Engineer: The target is an acyl carrier protein from Nocardia wallacei: MTTYADEIEYREVVECLTRWCSEVFAASVHDLDDNTVIMDIEGADSVRMLRLLGLVEQHFDVQLMTDELPMARTVGQLAEQVVHVRCR

The starting design is a 91-residue minibinder: SFSVSDKIWLAKLLLDAIPRLKKVVDEEDKKKLEKIQKEGKKVLATLKKLEEAEEEKGELSEEEEEKSRKMEKKLIPFKYALERIIDKLDQ

A model of the two together, with the target as the first chain:
Amino acid sequence: MTTYADEIEYREVVECLTRWCSEVFAASVHDLDDNTVIMDIEGADSVRMLRLLGLVEQHFDVQLMTDELPMARTVGQLAEQVVHVRCR
Amino acid sequence: SFSVSDKIWLAKLLLDAIPRLKKVVDEEDKKKLEKIQKEGKKVLATLKKLEEAEEEKGELSEEEEEKSRKMEKKLIPFKYALERIIDKLDQ
């Protein structure tokens, strides 16, 4: 179920994720959007990806890469997972 | 659901990170990483066999589904262990 509040939260999460991706991968935030494939970002590697996952899990109090939230390849997909878990 | 392909992706991510982390962590964490690396390689090999079976048959048997779930139960703690180690390095 998608509401207007869910769309606002989605956009806020995308903004947060693009900022963290810029910081973690040393990429320009202006080159990132919700369609960005995270592992295609220049500078992306396994350690940095795990760092990003840990930041997301800690900040949003969610558990990623589990049977409830398996896989997110893009920034948008990750944002959708975060919103989905936090939806009551 | 957390597919066999997704589990392989995660296993490869963890295994790729381990050699890089072993170079920069203390001896306690290095021992943890070596244990995870050994077990992670077994998990990946099992998952690849399950992927081949699924590709050949179009589905997994009940026994193969249970084995897949057992591999997932090993991977999740490995992920969190690496995340905790990485978090310490950021301190």
């Amino acid at each position: 179920m998608t509401t207007y509040a869910d769309e606002i939260e989605y956009r806020e999460v995308v903004e947060c994720l693009t900022r963290w991706c810029s910081e973690v991968f040393a990429a320009s935030v202006h080159d990132l959007d919700d369609n960005t494939v995270i592992m295609d970002i220049e500078g992306a590697d396994s350690v940095r990806m795990l760092r990003l996952l840990g930041l997301v899990e800690q900040h949003f109090d969610v558990q990623l890469m589990t049977d409830e939230l398996p896989m997110a390849r893009t920034v948008g997909q990750l944002a959708e997972q975060v919103v989905h878990v936090r939806c009551r | 659901s957390f597919s066999v392909s997704d589990k392989i992706w995660l296993a490869k991510l963890l295994l790729d990170a381990i050699p890089r982390l072993k170079k920069v962590v203390d001896e306690e964490d290095k021992k943890k990483l070596e244990k995870i690396q050994k077990e992670g390689k077994k998990v990946l090999a099992t998952l690849k066999k399950l992927e081949e079976a699924e590709e050949e048959k179009g589905e997994l048997s009940e026994e193969e589904e249970e084995k897949s779930r057992k591999m997932e139960k090993k991977l999740i703690p490995f992920k969190y262990a690496l995340e905790r180690i990485i978090d310490k390095l950021d301190q």

How does it sit?

Analyst: Every structure and outcome here is a computed prediction, not a measurement. The binder uses helices 1 and 3. Its L13, L14, L21, L82 and I86 cover the target helix around V47 and L50, while its F2 and W9 meet target M65 and M71. Binder R20, K79 and D90 form salt bridges with target D45, E57 and R51, respectively.

Engineer: The first step is L13→K + L14→Q, in helix 1. Both leucines touch target L50, and L13 also meets S46 and M49. What happens?

Analyst: It ranks far worse, with no reliable pose. Charged and polar side chains probably suit this greasy patch poorly, since burying them strips away their water.

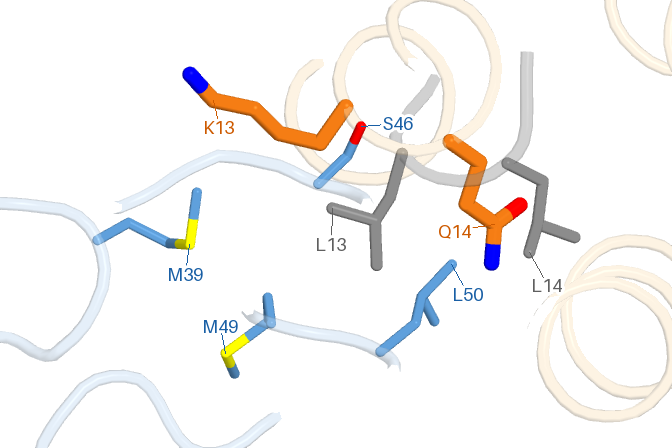
L13→K + L14→Q near target S46, M49 and L50, with old side chains gray, new ones orange and target residues blue. These views use one predicted model apiece and draw its polar contacts as dashes; a bond that most other predictions lack is treated as absent in the text.

Engineer: What about A17→E + L21→D + E83→R? A17's backbone hydrogen-bonds to target S46, L21 touches target V47, and E83 lies against target G54, near E57.

Analyst: Predicted binding diminishes sharply, and the binder's placement is uncertain. Two new acids near target D45 and V47 could bring repulsion and spoil hydrophobic contact.

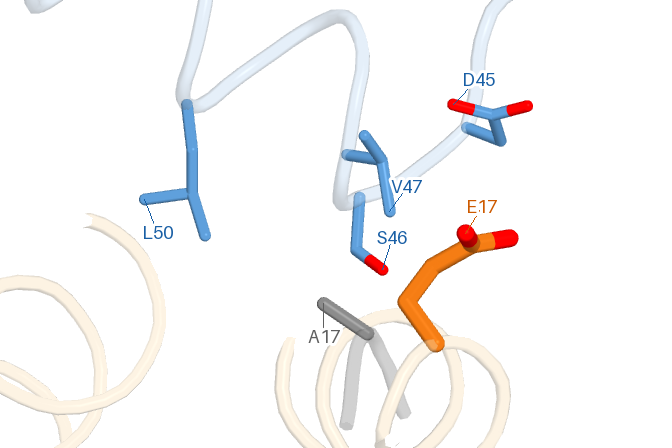
A17→E beside target D45, S46 and V47.

Engineer: And L13→Y + Y80→I + D90→M? L13 covers the target's L50 patch, while helix 3's Y80 and D90 meet target E57 and R51.

Analyst: This is a far poorer predicted binder, without a dependable pose. Tyrosine may be too large or polar for position 13, though the other mutations could contribute.

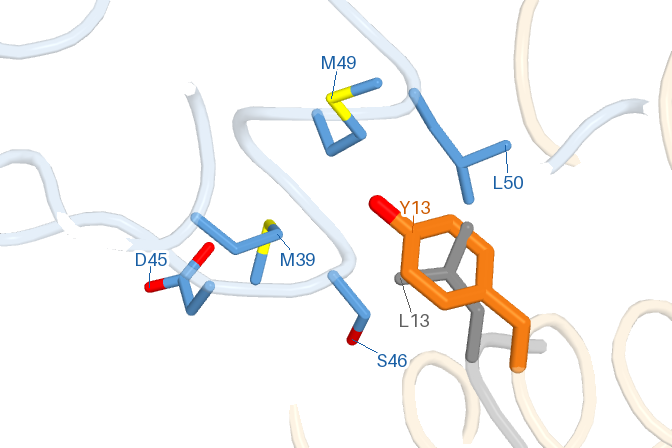
L13→Y near target S46, M49 and L50.

Engineer: How does W9→L + A17→L fare? W9 spans target M49, M65 and M71, and A17 sits against target S46.

Analyst: It is predicted to be very damaging. No trustworthy complex emerges, but leucine may be too small to replace tryptophan, too bulky to replace alanine, or both.

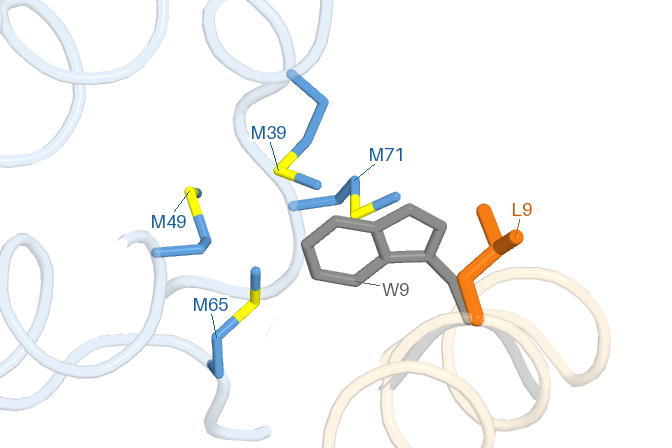
W9→L, overlaid on the earlier design's pose, near target M49, M65 and M71.

Engineer: Next is E72→Q + Y80→N, in helix 3. E72 hydrogen-bonds to target D67's backbone, close to its negative side chain, and Y80 leans on target E57.

Analyst: This ranks better and becomes the current lead. Q72 hydrogen-bonds to target M65's backbone and touches T66 and D67, while N80 hydrogen-bonds to target Q63. Binder D6 also gains a salt bridge to target R73. Relieving charge repulsion plausibly helps, but neither mutation is isolated.

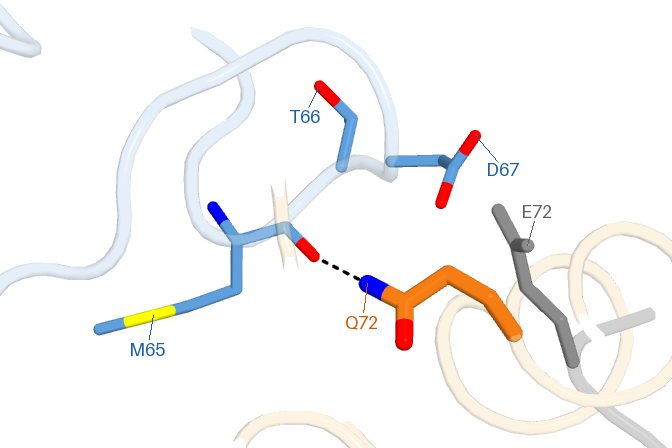
E72→Q beside target M65, T66 and D67.

Engineer: From that lead, what does S1→N + A17→P + R20→F do? S1 grazes the target loop around D67, A17 bonds to target S46, and R20 meets target D45 and V47.

Analyst: It is predicted to diminish binding. P17 and F20 still touch target S46 and V47, but the hydrogen bond, the salt bridge and binder L21's contact disappear. Proline lacks a backbone amide hydrogen and may distort helix 1.

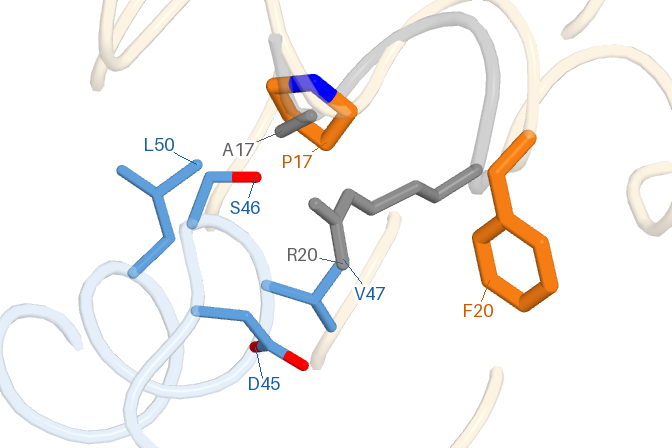
A17→P + R20→F near target D45, S46 and V47.

Engineer: Consider D6→Y + L13→A, in helix 1. D6 meets target M71 and R73, and L13 covers target S46, M49 and L50.

Analyst: The pair ranks far worse. Y6 touches target M65 and M71 without the salt bridge, and binder W9 loses M71. A13 makes only a backbone hydrogen bond to target S46, probably leaving the hydrophobic patch underfilled.

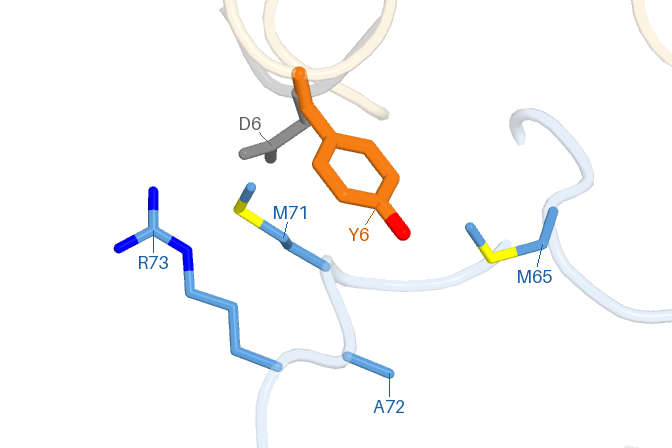
D6→Y near target M65, M71 and R73.

Engineer: And D6→E + K22→L + E52→A? Only D6 has steady partners, target M71 and R73. K22 is in helix 1 and E52 in helix 2.

Analyst: These are predicted to be tolerated, and the lead stays. E6 keeps target M71 but loses R73, suggesting that salt bridge is dispensable.

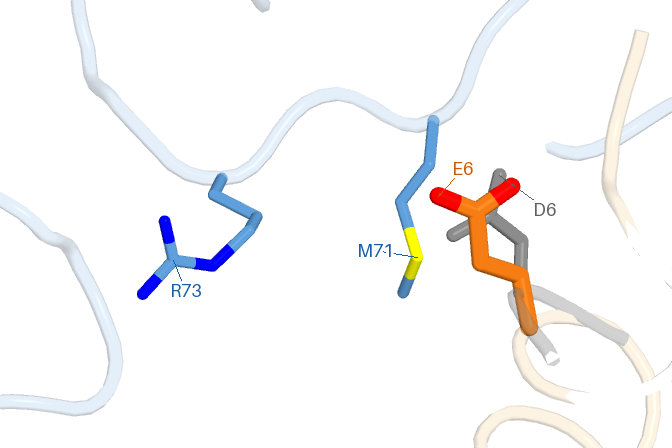
D6→E beside target M71 and R73.

Engineer: What of F2→M + K12→E + D90→N? F2, in the opening loop, touches target M65, L69, P70 and M71. K12 has no steady partner, and D90 pairs with target R51.

Analyst: The ranking is about the same, so none is kept. M2 touches target M65 and P70, and N90 hydrogen-bonds to R51. New packing by binder W9 may offset polar bonds lost by D6, R20 and Q72.

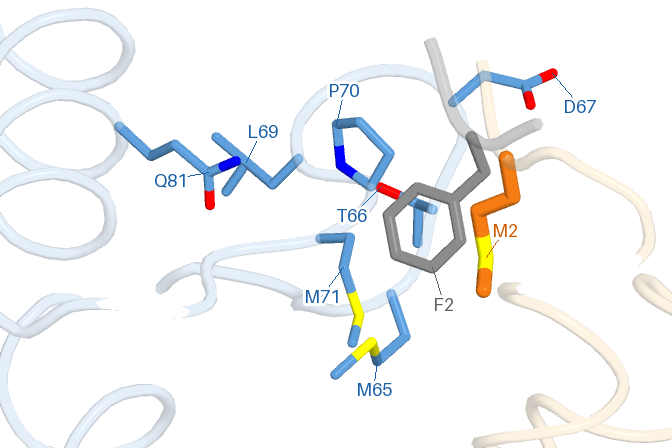
F2→M near target M65, L69, P70 and M71.

Engineer: Then comes I76→N + D87→E + D90→Q, along helix 3. I76 rests on target Q63 and M65, D87 brushes target Q58, and D90 pairs with R51.

Analyst: Predicted binding is essentially unchanged, and the lead holds. N76 only skims the target, while E87 and Q90 hydrogen-bond to Q58 and R51. Binder N80 loses its bond to Q63, so gains and losses may cancel.

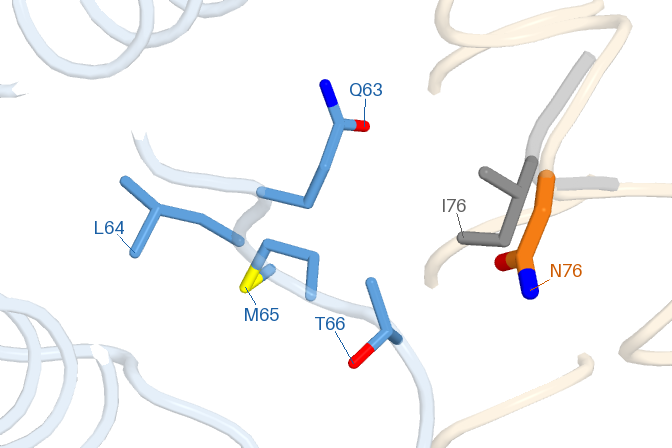
I76→N near target Q63, M65 and T66.

Engineer: How about F2→L + L14→M? F2 lies along the target loop from M65 to M71, and L14 touches target L50.

Analyst: That gives a poorer predicted binder. L2 reaches only M65, M14 has no steady contact, and binder D6 and Q72 lose polar bonds. Thinner packing at both sites is a likely cause.

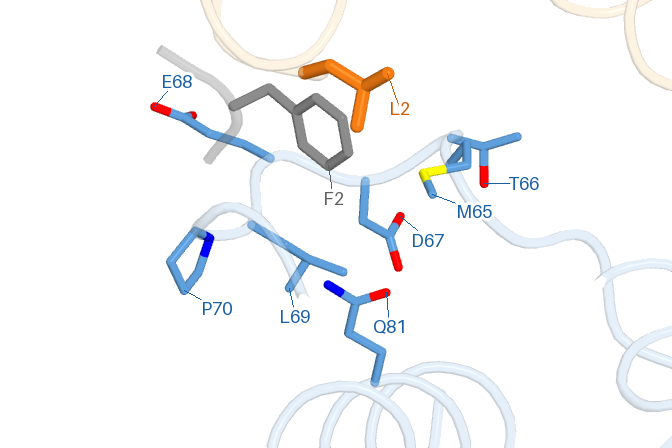
F2→L near target M65, L69 and P70.

Engineer: And L21→P + K79→R? L21 touches target V47, and K79 meets target E57 and M65.

Analyst: It is predicted to be severely damaging. R79 keeps lysine's contacts, but P21 leaves V47, binder A17 loses its hydrogen bond, and R20 loses both partners. That pattern suggests proline disrupts this stretch of helix 1.

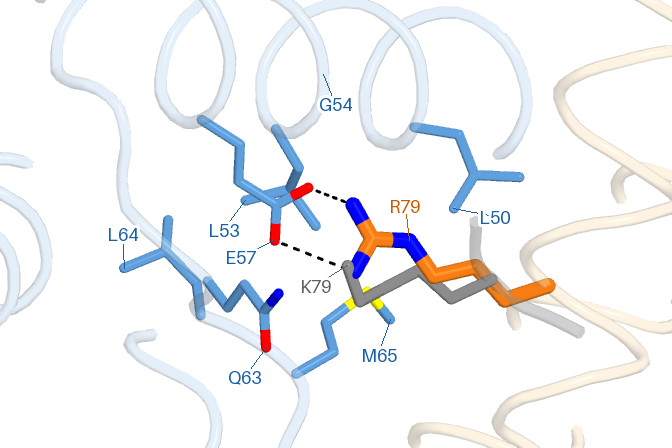
K79→R near target E57 and M65.

Engineer: What does D16→L + E83→L do? D16 hydrogen-bonds to target S46, and E83 touches target L53 and G54, near the like-charged E57.

Analyst: It ranks about level and is not adopted. L16 hardly reaches S46, while L83 touches target L50 and G54. Removing repulsion may balance the lost hydrogen bond.

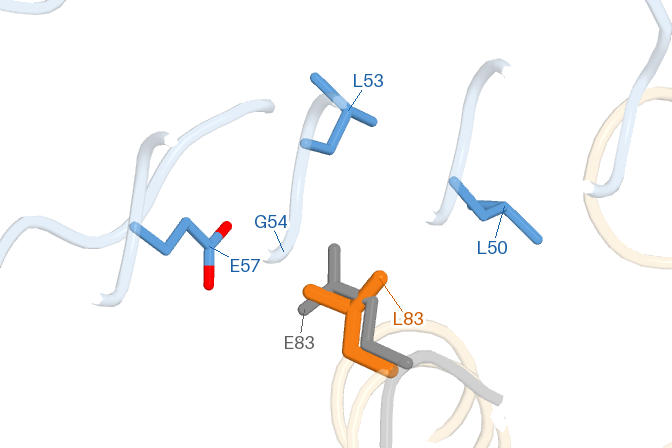
E83→L near target L50, G54 and E57.

Engineer: Now F2→M + Q72→N + D90→N. F2 lies along the target loop, Q72 bonds to target M65's backbone, and D90 pairs with target R51.

Analyst: This is predicted to boost binding and becomes the current lead. N72 hydrogen-bonds to the backbone of both target M65 and D67. M2 touches M65 and makes backbone-to-backbone bonds with target D67 and L69, while N90 simply rests against R51. The same mutations at 2 and 90 were neutral alongside K12→E, so the shorter amide at 72 probably matters, perhaps together with M2.

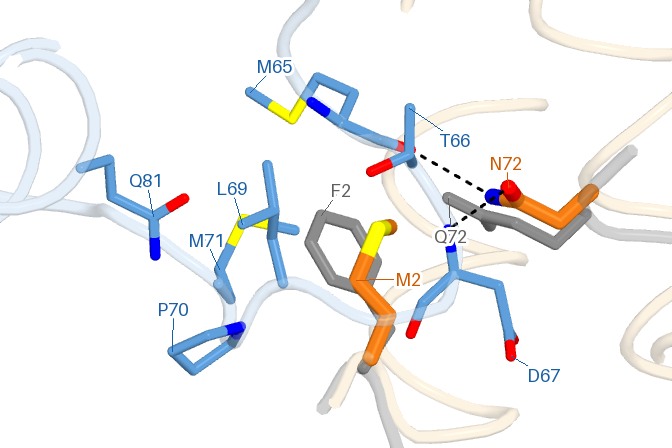
F2→M + Q72→N near target M65, D67 and L69.

Engineer: From there, what about L13→F + N72→Q? L13 covers target S46, M49 and L50, and N72 holds those backbone bonds.

Analyst: It ranks worse. F13 keeps leucine's partners, reaches target M65 and adds a backbone bond to S46, but Q72 touches D67 without either hydrogen bond. Losing those bonds may be responsible, or the larger ring may shift the fit.

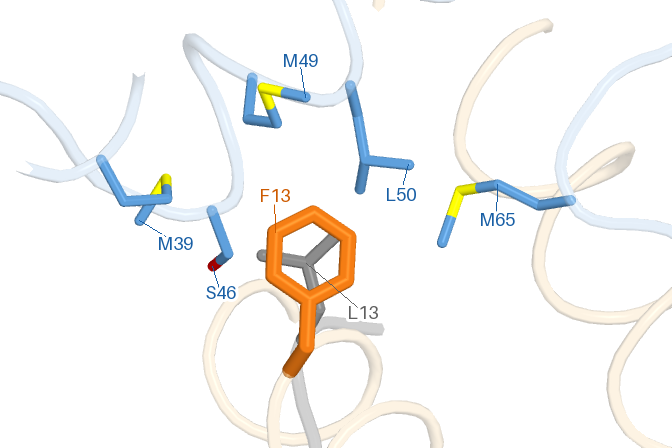
L13→F near target S46, M49, L50 and M65.

Engineer: And S1→L + R20→K + R69→K? S1 touches target E68, R20 meets target D45 and V47, and helix 3's R69 touches target D67.

Analyst: They are predicted to be tolerated, leaving the lead in place. L1 and K69 keep those partners, while K20 keeps V47 and trades the salt bridge for a hydrogen bond to target S46. These positions appear accommodating.

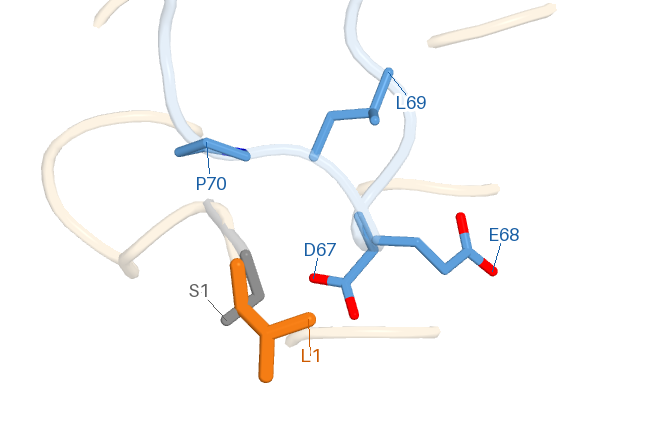
S1→L near target D67, E68 and L69.

Engineer: Which design is best overall?

Analyst: It carries F2→M + E72→N + Y80→N + D90→N, ranks far better than the start, and has a confidently predicted interface: SMSVSDKIWLAKLLLDAIPRLKKVVDEEDKKKLEKIQKEGKKVLATLKKLEEAEEEKGELSEEEEEKSRKMNKKLIPFKNALERIIDKLNQ

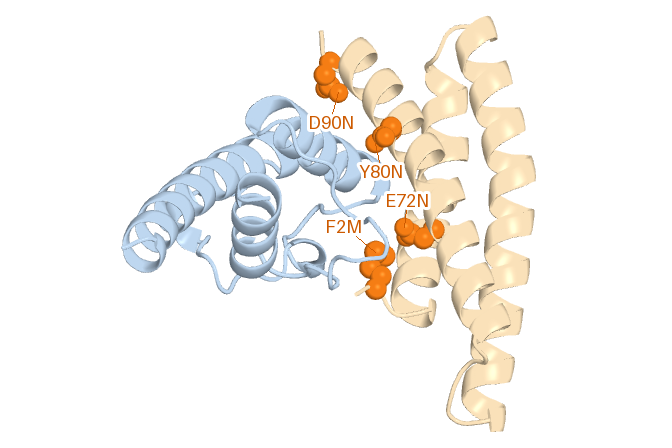
The whole final complex, with the target pale blue, the binder pale orange and side chains that differ from the start as orange spheres.

Engineer: What does this target want from a binder?

Analyst: The predictions favor hydrophobic cover over target V47, M49 and L50, from binder leucines 13, 14, 21 and 82 plus I86, with W9 on target M71 and a small A17 beside target S46. Along the target loop from M65 to L69, they favor hydrogen bonds to the backbone, from a short neutral amide at binder 72 and the main chain of M2. Binder 79 stays positive opposite target E57, while the salt bridges from binder 6, 20 and 90 look optional.

They disfavor proline in helix 1's contact stretch, charge on the hydrophobic patch, an acid at 72, bulk at 17, and resizing L13. Since the mutations come in groups, each single-position preference remains an inference.